# A helical minibinder against a DUF2489 protein

A phenylalanine stands out from a helix near the start of the target, a DUF2489 domain-containing protein from Pseudomonadota, with leucines and a tyrosine on neighbouring turns. A 67-residue minibinder lays its first and third helices against this nonpolar stripe. All structures and binding verdicts here come from computation, not from experiment.

Target sequence: MISDWTALTALVVSFIAYLEAKKMNKTGEAVQALCSVIDASEKTQTYLQRRAEGAGRDRETEYELAQEWSRAAFIISRINKDLSVRLDQKSQFWRNPETWDAGKGKKVDISLESVKQDAKRLMDSYA

Starting binder: SREEILKAQFKQIKKEAKPILERLKKQGDPRIDKLLEKLDAIDDDASDDEVMNLTIVFVDNIASMTP

Structure prediction before any mutation:
């Protein structure tokens, strides 16, 4: 899963580098927007990897992730409004993960072992 | 020329992407099927807009794999 995400990210970076090399005035804004989404994704994956390796939950980092996704949503909004809405939902998730898992009788488990499982499950379910 | 170099670059990126996506497809993620479909459909001489749209689809899928 993590190495698969890394491979997809490398492909996207290659596509972005190609678009930048074409020196297109009309694409500069779009490229910056796409880079912001990749940046937010990379920071989130880094956090999830640290959790999977045993690091404790870090609410300060989670709030920073929410801010990164909100910034990405703002920048991408002129390029793709549907994506912007979904990125804003990710911001809301990281701000308050408990409200995202609203199933009756369930809540997001924040224990160390549970977060390792949830990181893998969330990556699969948000696919 | 620069145009020839860039066209060769895009063609190479497509060539490298396909085995990666095929490996990921074996894991059963239906989102990968959509990426392969888009990659196969885009021409080597695709317009800048077509490449941009392809890139957006890939970025959307990366974001979908991340909470």
């Amino acid at each position: 899963m993590i190495s698969d995400w890394t491979a997809l990210t490398a492909l996207v970076v290659s596509f972005i580098a190609y678009l930048e090399a074409k020196k297109m005035n009309k694409t500069g804004e779009a490229v910056q927007a796409l880079c912001s989404v990749i940046d937010a994704s990379e920071k989130t994956q880094t956090y999830l990897q640290r959790r999977a390796e045993g690091a404790g939950r870090d609410r300060e980092t989670e709030y920073e992730l929410a801010q990164e996704w909100s910034r990405a949503a703002f920048i991408i909004s002129r390029i793709n409004k549907d994506l912007s809405v979904r990125l804003d939902q990710k911001s809301q998730f990281w701000r308050n993960p408990e409200t995202w898992d609203a199933g009756k009788g369930k809540k997001v488990d924040i224990s160390l072992e549970s977060v390792k499982q949830d990181a893998k499950r969330l990556m699969d379910s948000y696919a | 020329s620069r145009e020839e170099i860039l066209k060769a670059q895009f063609k190479q990126i497509k060539k490298e992407a396909k085995p990666i996506l095929e490996r990921l497809k074996k894991q059963g993620d239906p989102r990968i099927d959509k990426l392969l479909e888009k990659l196969d459909a885009i021409d080597d001489d695709a317009s800048d807009d077509e490449v941009m749209n392809l890139t957006i689809v890939f970025v959307d899928n990366i974001a979908s794999m991340t909470p």

The phenylalanine is target F15. Replacements always refer to the binder, and each mutant is built on and compared with the running best, initially the starting design.

## The flanks of the aromatic patch

L6H+L24N+M65S changes three nonpolar residues: L6 lies against target A21 and K22, L24 against target D4 and L8, and M65 against target L8. The mutant underperforms in silico and is dropped. H6 adds a hydrogen bond to the backbone of target A21, but neither N24 nor S65 reaches target L8. Uncovering that leucine may cost more than the bond repays.

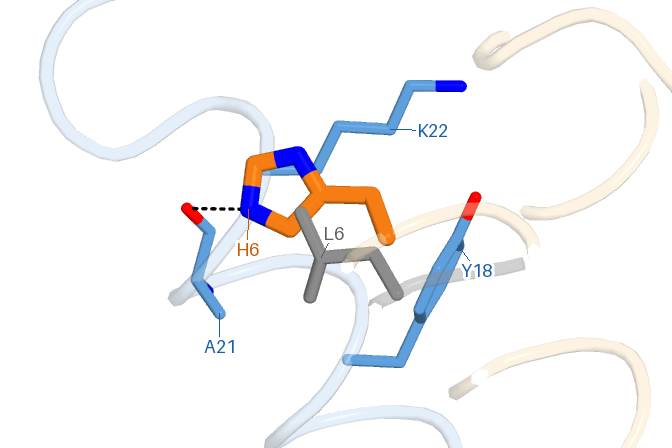
L6H beside target Y18, A21 and K22, with the old side chain gray, the new one orange and target residues blue, as in all close-ups. Dashes in these pictures mark polar contacts in a single prediction; the text follows the consensus of the predictions, so the two can differ.

In L21F+V51I, the first-helix leucine touches target L11 and the third-helix valine touches target Y18 and L19. This pair scores below the running best and is discarded. I51 keeps the valine's partners, while F21 moves to target L8 and binder L54 loses target F15. The extra bulk may disturb the neighbouring fit.

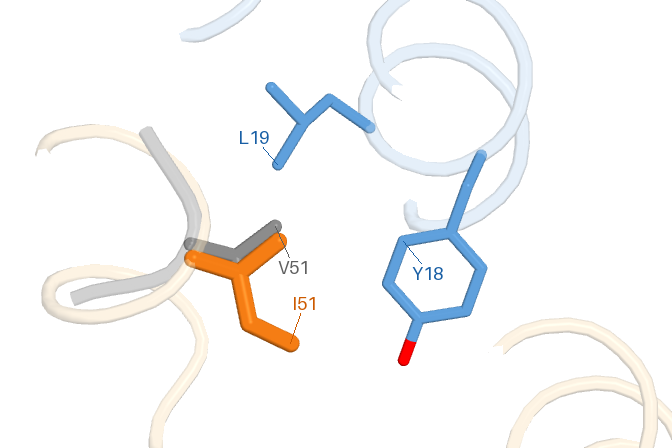
V51I beside target Y18 and L19.

V51L+L54R alters the same valine and the leucine resting on target F15. It is predicted to impair binding severely and is rejected. No reliable pose emerges, so new contacts cannot be read. A charged arginine plausibly suits the aromatic patch poorly, though L51 may contribute.

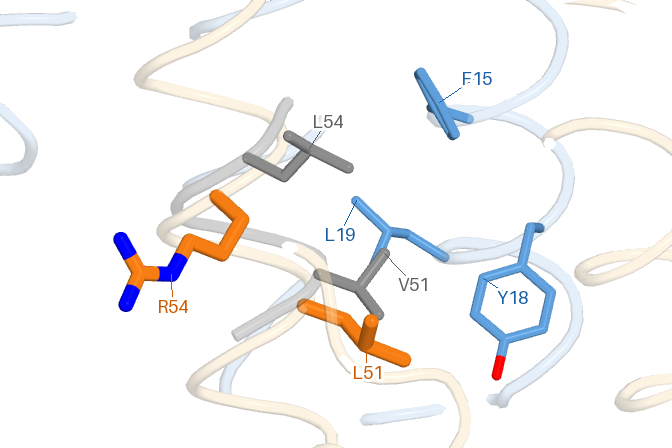
V51L+L54R laid onto the earlier design's pose, near target F15, Y18 and L19.

R2M+L6I+I20L runs along the first helix, where R2 hydrogen-bonds to the backbone of target A21, L6 meets target A21 and K22, and I20 meets target L11. The combination underperforms in silico and is not kept. I6 additionally reaches target Y18 and L20 reaches target A7, but M2 finds no stable partner, and contacts with target L8 and V12 lapse elsewhere. Those losses may outweigh the gains.

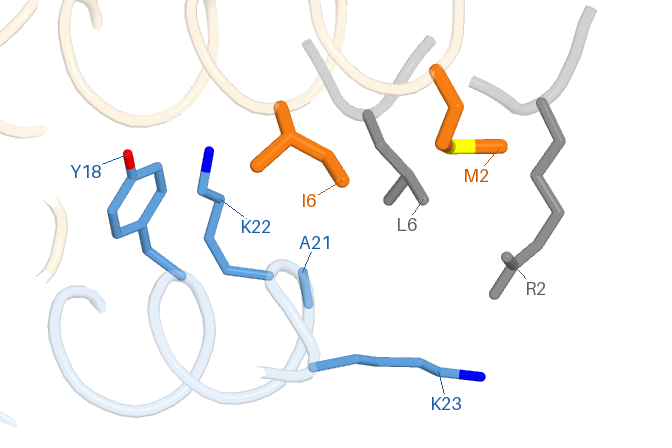
L6I and R2M near target Y18, A21, K22 and K23.

## The third helix beside target L8

N53D+N61L replaces two third-helix asparagines, neither in steady contact with the target. The mutant outperforms the starting design in silico and becomes the running best. D53 remains unengaged, whereas L61 settles against target L8. Trading a polar amide for a hydrocarbon beside a leucine is a reasonable explanation, although the replacements are not tested separately.

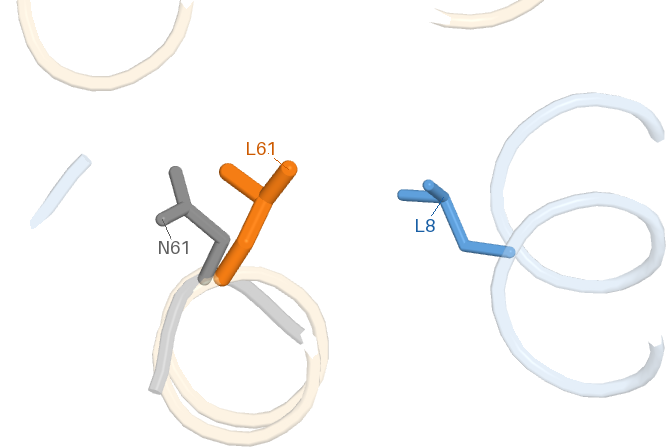
N61L beside target L8.

A46R+L61F changes a loop alanine that grazes target K22 and the new leucine on target L8. The result scores below the running best, so A46 and L61 stay. R46 holds no contact; F61 still meets target L8, but binder F58 loses that residue and binder V59 loses target V12. The ring may crowd its neighbours.

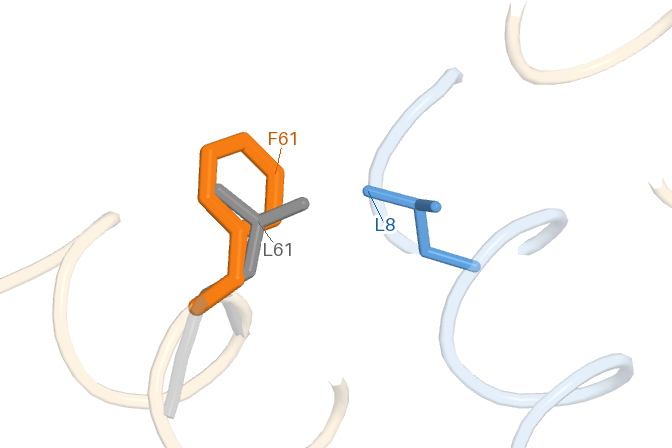
L61F beside target L8.

## Positions away from the contact surface

P19A+V57W involves first- and third-helix residues with no lasting target contact. It is predicted to improve binding, and both replacements are carried forward. Neither new side chain engages the target, so contacts do not explain the gain. Proline lacks the backbone hydrogen a helix needs, and alanine may steady the fold.

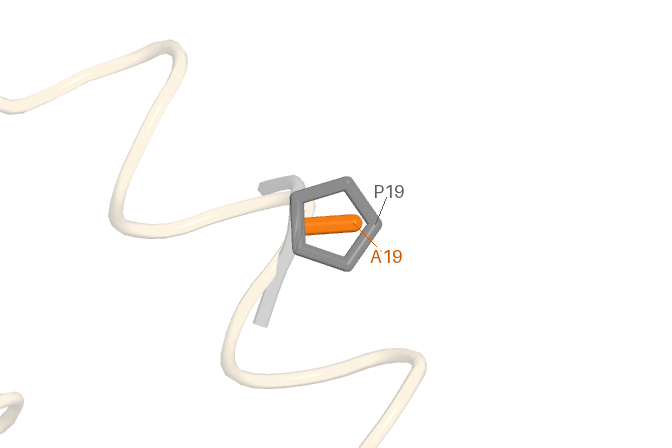
P19A, with no target residue close enough to be drawn.

S47T+W57V+S64I changes a loop serine, restores valine at 57 and replaces a third-helix serine that brushes target K90; the first two have no steady partner. Scoring above the running best, this mutant takes its place. None of the new side chains holds a contact, but the pose shifts: binder I13 and E16 reach target L11, and binder V51 reaches target F15. The benefit may come from this reseating.

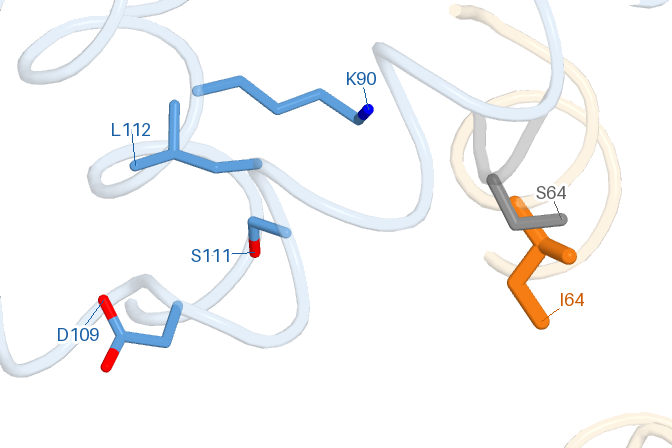
S64I near target K90, D109, S111 and L112.

## The rim of the site

R2K+L6F revisits the arginine bonded to the backbone of target A21 and the leucine now against target Y18 and A21. The mutant scores about level with the running best, which stands. K2 loses the bond, while F6 adds target K22 and a backbone hydrogen bond with target Y18. Loss and gain may cancel.

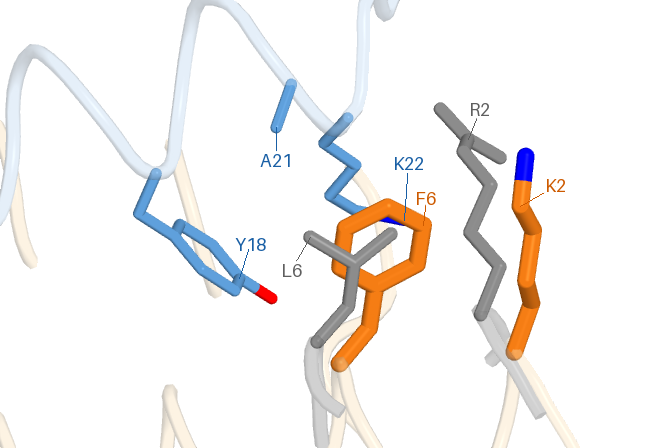
L6F and R2K near target Y18, A21 and K22.

R23E+T55A replaces a first-helix arginine salt-bridged to target D4 and a third-helix threonine against target A30 and L34. Predicted binding is essentially unchanged, and neither is adopted. E23 has no steady partner, and A55 touches target F15 instead. The salt bridge appears dispensable, as solvent-exposed ion pairs often are.

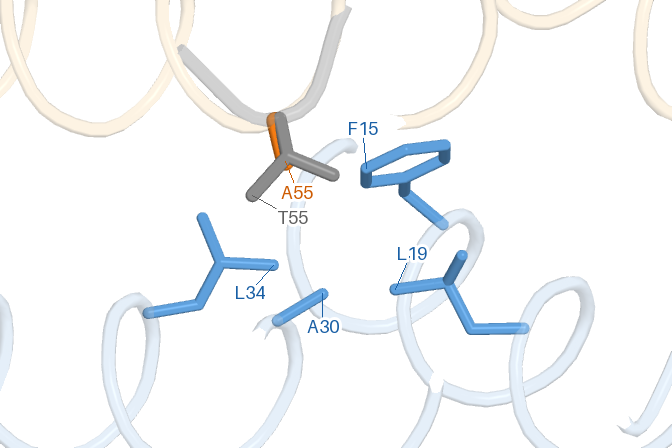
T55A among target F15, L19, A30 and L34.

R23E+Q27M pairs the same charge reversal opposite target D4 with replacement of an unengaged first-helix glutamine. It performs much like the running best in silico and is set aside. E23 only skims target D4, and M27 reaches target L112 and E113. These peripheral contacts seem to matter little, or to offset each other.

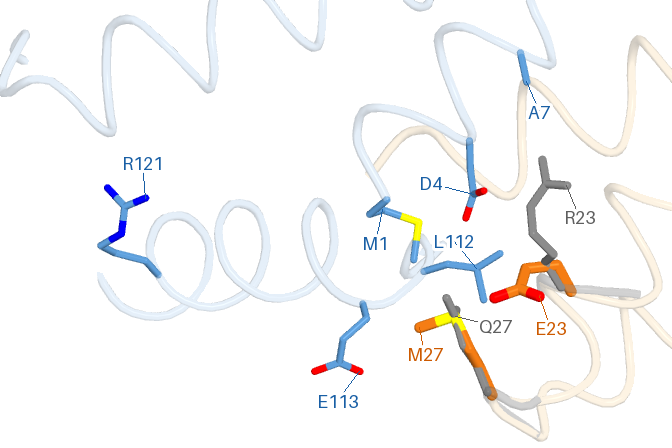
Q27M and R23E near target D4, L112 and E113.

## Along the third helix and its neighbours

L54I+M65F changes the leucine on target F15 and the methionine now against target D4 and W5. The mutant scores far below the running best and is rejected. I54 still touches target F15, while F65 meets target L8 and makes a backbone hydrogen bond with target Q45. The pose shifts, stripping binder I13 and E16 from target L11. Either isoleucine's branching or the rigid ring could be responsible.

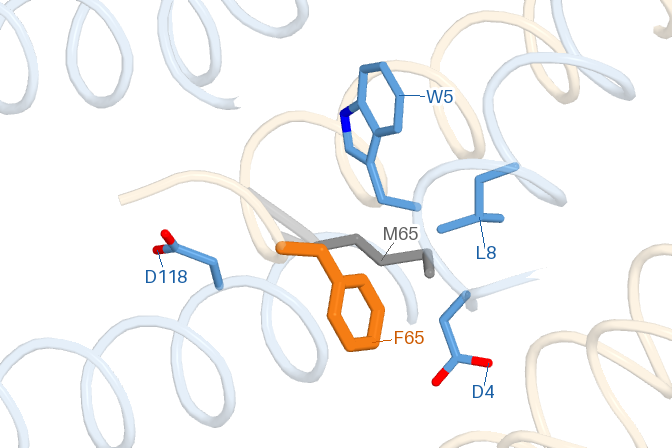
M65F near target D4, W5, L8 and D118.

In Q9L+I56S, the first-helix glutamine grazes target Y18 and the isoleucine lies against target I79 and N80. Predicted binding hardly moves, and the running best is retained. L9 is as marginal as the glutamine, and S56 only brushes target I79, N80 and L83. A large nonpolar side chain seems unnecessary at 56.

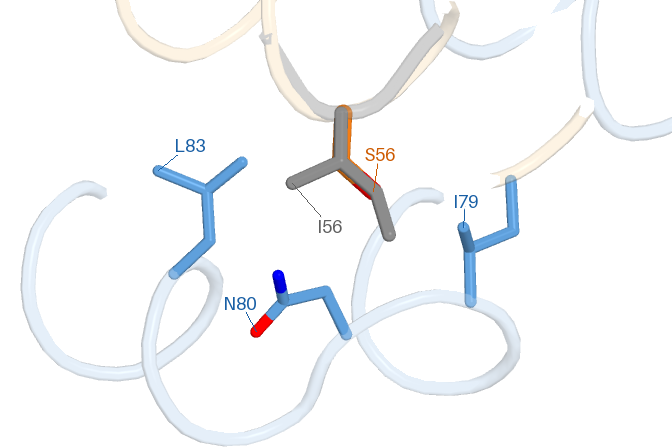
I56S near target I79, N80 and L83.

L54A+I56R shortens the leucine on target F15 and puts a charge where isoleucine meets target I79 and N80. It underperforms heavily in silico and is discarded. A54 loses the target, R56 turns to target L34, and the pose shifts. Lost cover over target F15 is a likely cause, although tolerance of serine at 56 does not clear arginine.

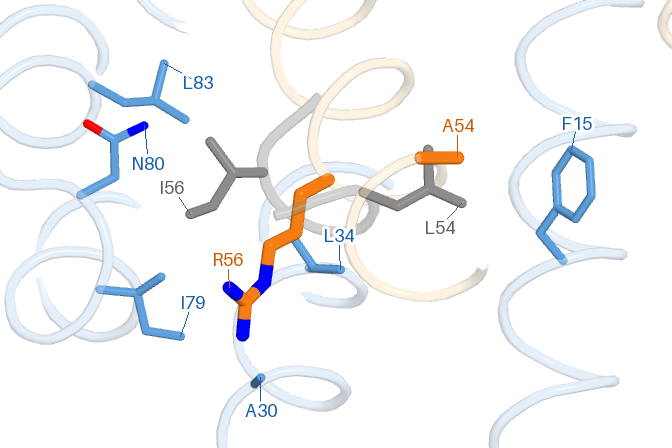
I56R and L54A near target F15, L34, I79 and N80.

E16N+F58L alters the first-helix glutamate lying along target L11 and the phenylalanine spanning target L8, L11, V12 and F15. A large impairment of binding is predicted, so both originals stay. N16 disengages, L58 no longer reaches target L8, and the binder shifts. Shorter side chains probably leave the nonpolar stripe underfilled.

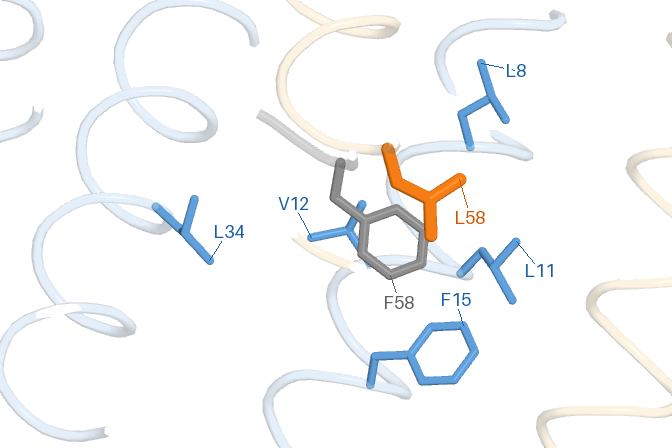
F58L among target L8, L11, V12, F15 and L34.

L6F+D48N+L54H changes the leucine against target Y18 and A21, the third-helix aspartate that salt-bridges target K22 and touches target M24, and the leucine on target F15. This mutant falls far below the running best in silico and is dropped. In a shifted pose, F6 meets target A21 and K22, N48 keeps its neighbours without the salt bridge, and H54 loses target F15. Because F6 is tolerated alongside K2, and the bridge also lapses without penalty in Q9L+I56S, suspicion falls mainly on the polar histidine.

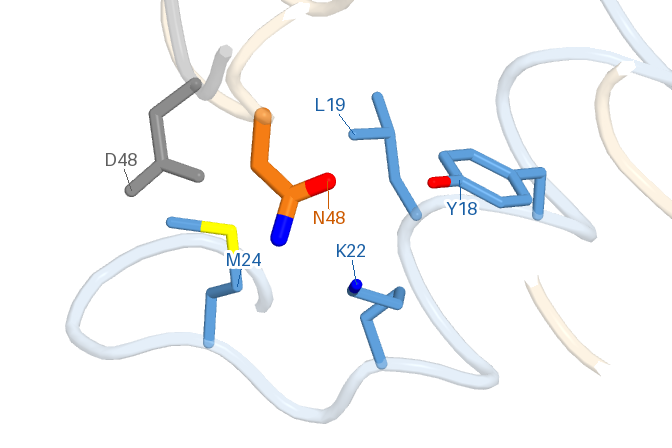
D48N near target Y18, L19, K22 and M24, with the old binder laid onto the new pose.

Q27Y+V51T+L61A replaces the unengaged glutamine, the valine among target F15, Y18, K22 and M24, and the leucine on target L8. It scores roughly even with the running best and is not adopted. Y27 hydrogen-bonds to target D4 and touches target R121, T51 keeps the valine's partners except target Y18, and A61 still reaches target L8. Threonine's valine-like shape and alanine's methyl may suffice, or the tyrosine may mask losses.

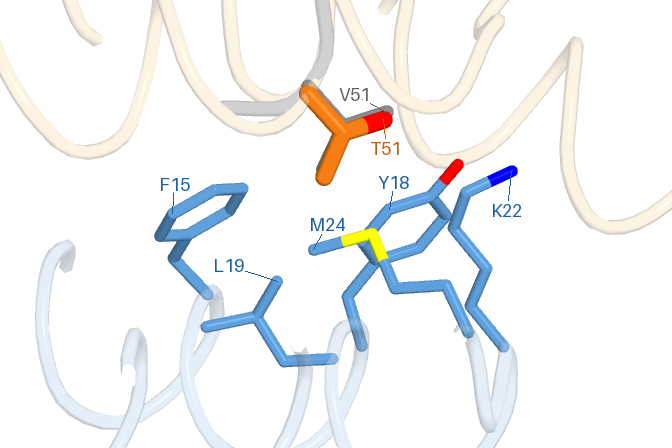
V51T among target F15, Y18, L19, K22 and M24.

## The assembled interface

The overall best design carries P19A+S47T+N53D+N61L+S64I. It scores far above the start, with a confidently predicted interface, although L61 is its only new side chain in steady contact with the target.

Final binder: SREEILKAQFKQIKKEAKAILERLKKQGDPRIDKLLEKLDAIDDDATDDEVMDLTIVFVDLIAIMTP

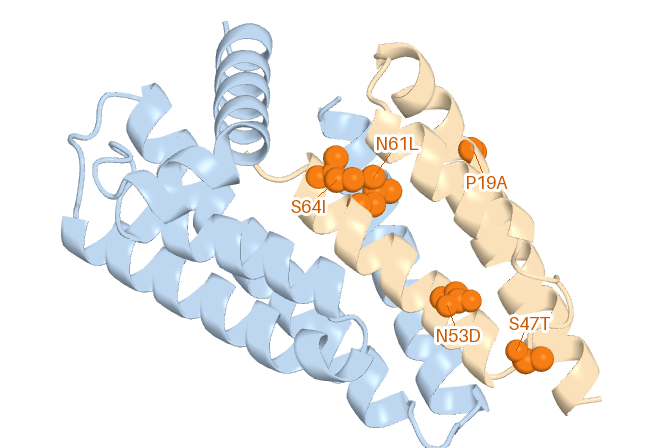
The final complex, with the target pale blue, the binder pale orange and side chains that differ from the start as orange spheres.

## What the target wants

The predictions favor close nonpolar cover of target L8, L11, V12 and F15, with phenylalanine at binder position 58 and leucine at 54. Every mutant altering either fares far worse, though always with other replacements present. They also favor a modest nonpolar residue at 61, a valine-sized one at 51, flexible methionine at 65 and a first helix free of proline at 19.

In the model, binder I13 and I20 extend the cover, V59 and I62 lie against target V37 and its nonpolar neighbours, and D60 pairs with target R86; these roles are not tested in isolation. Binder positions 9, 23, 27 and 55 appear more permissive, and 56 accepts serine. The predictions argue against polar or shortened side chains over target F15, added bulk at 51, aromatic rings at 61 or 65, and trading central packing for extra contacts at the rim.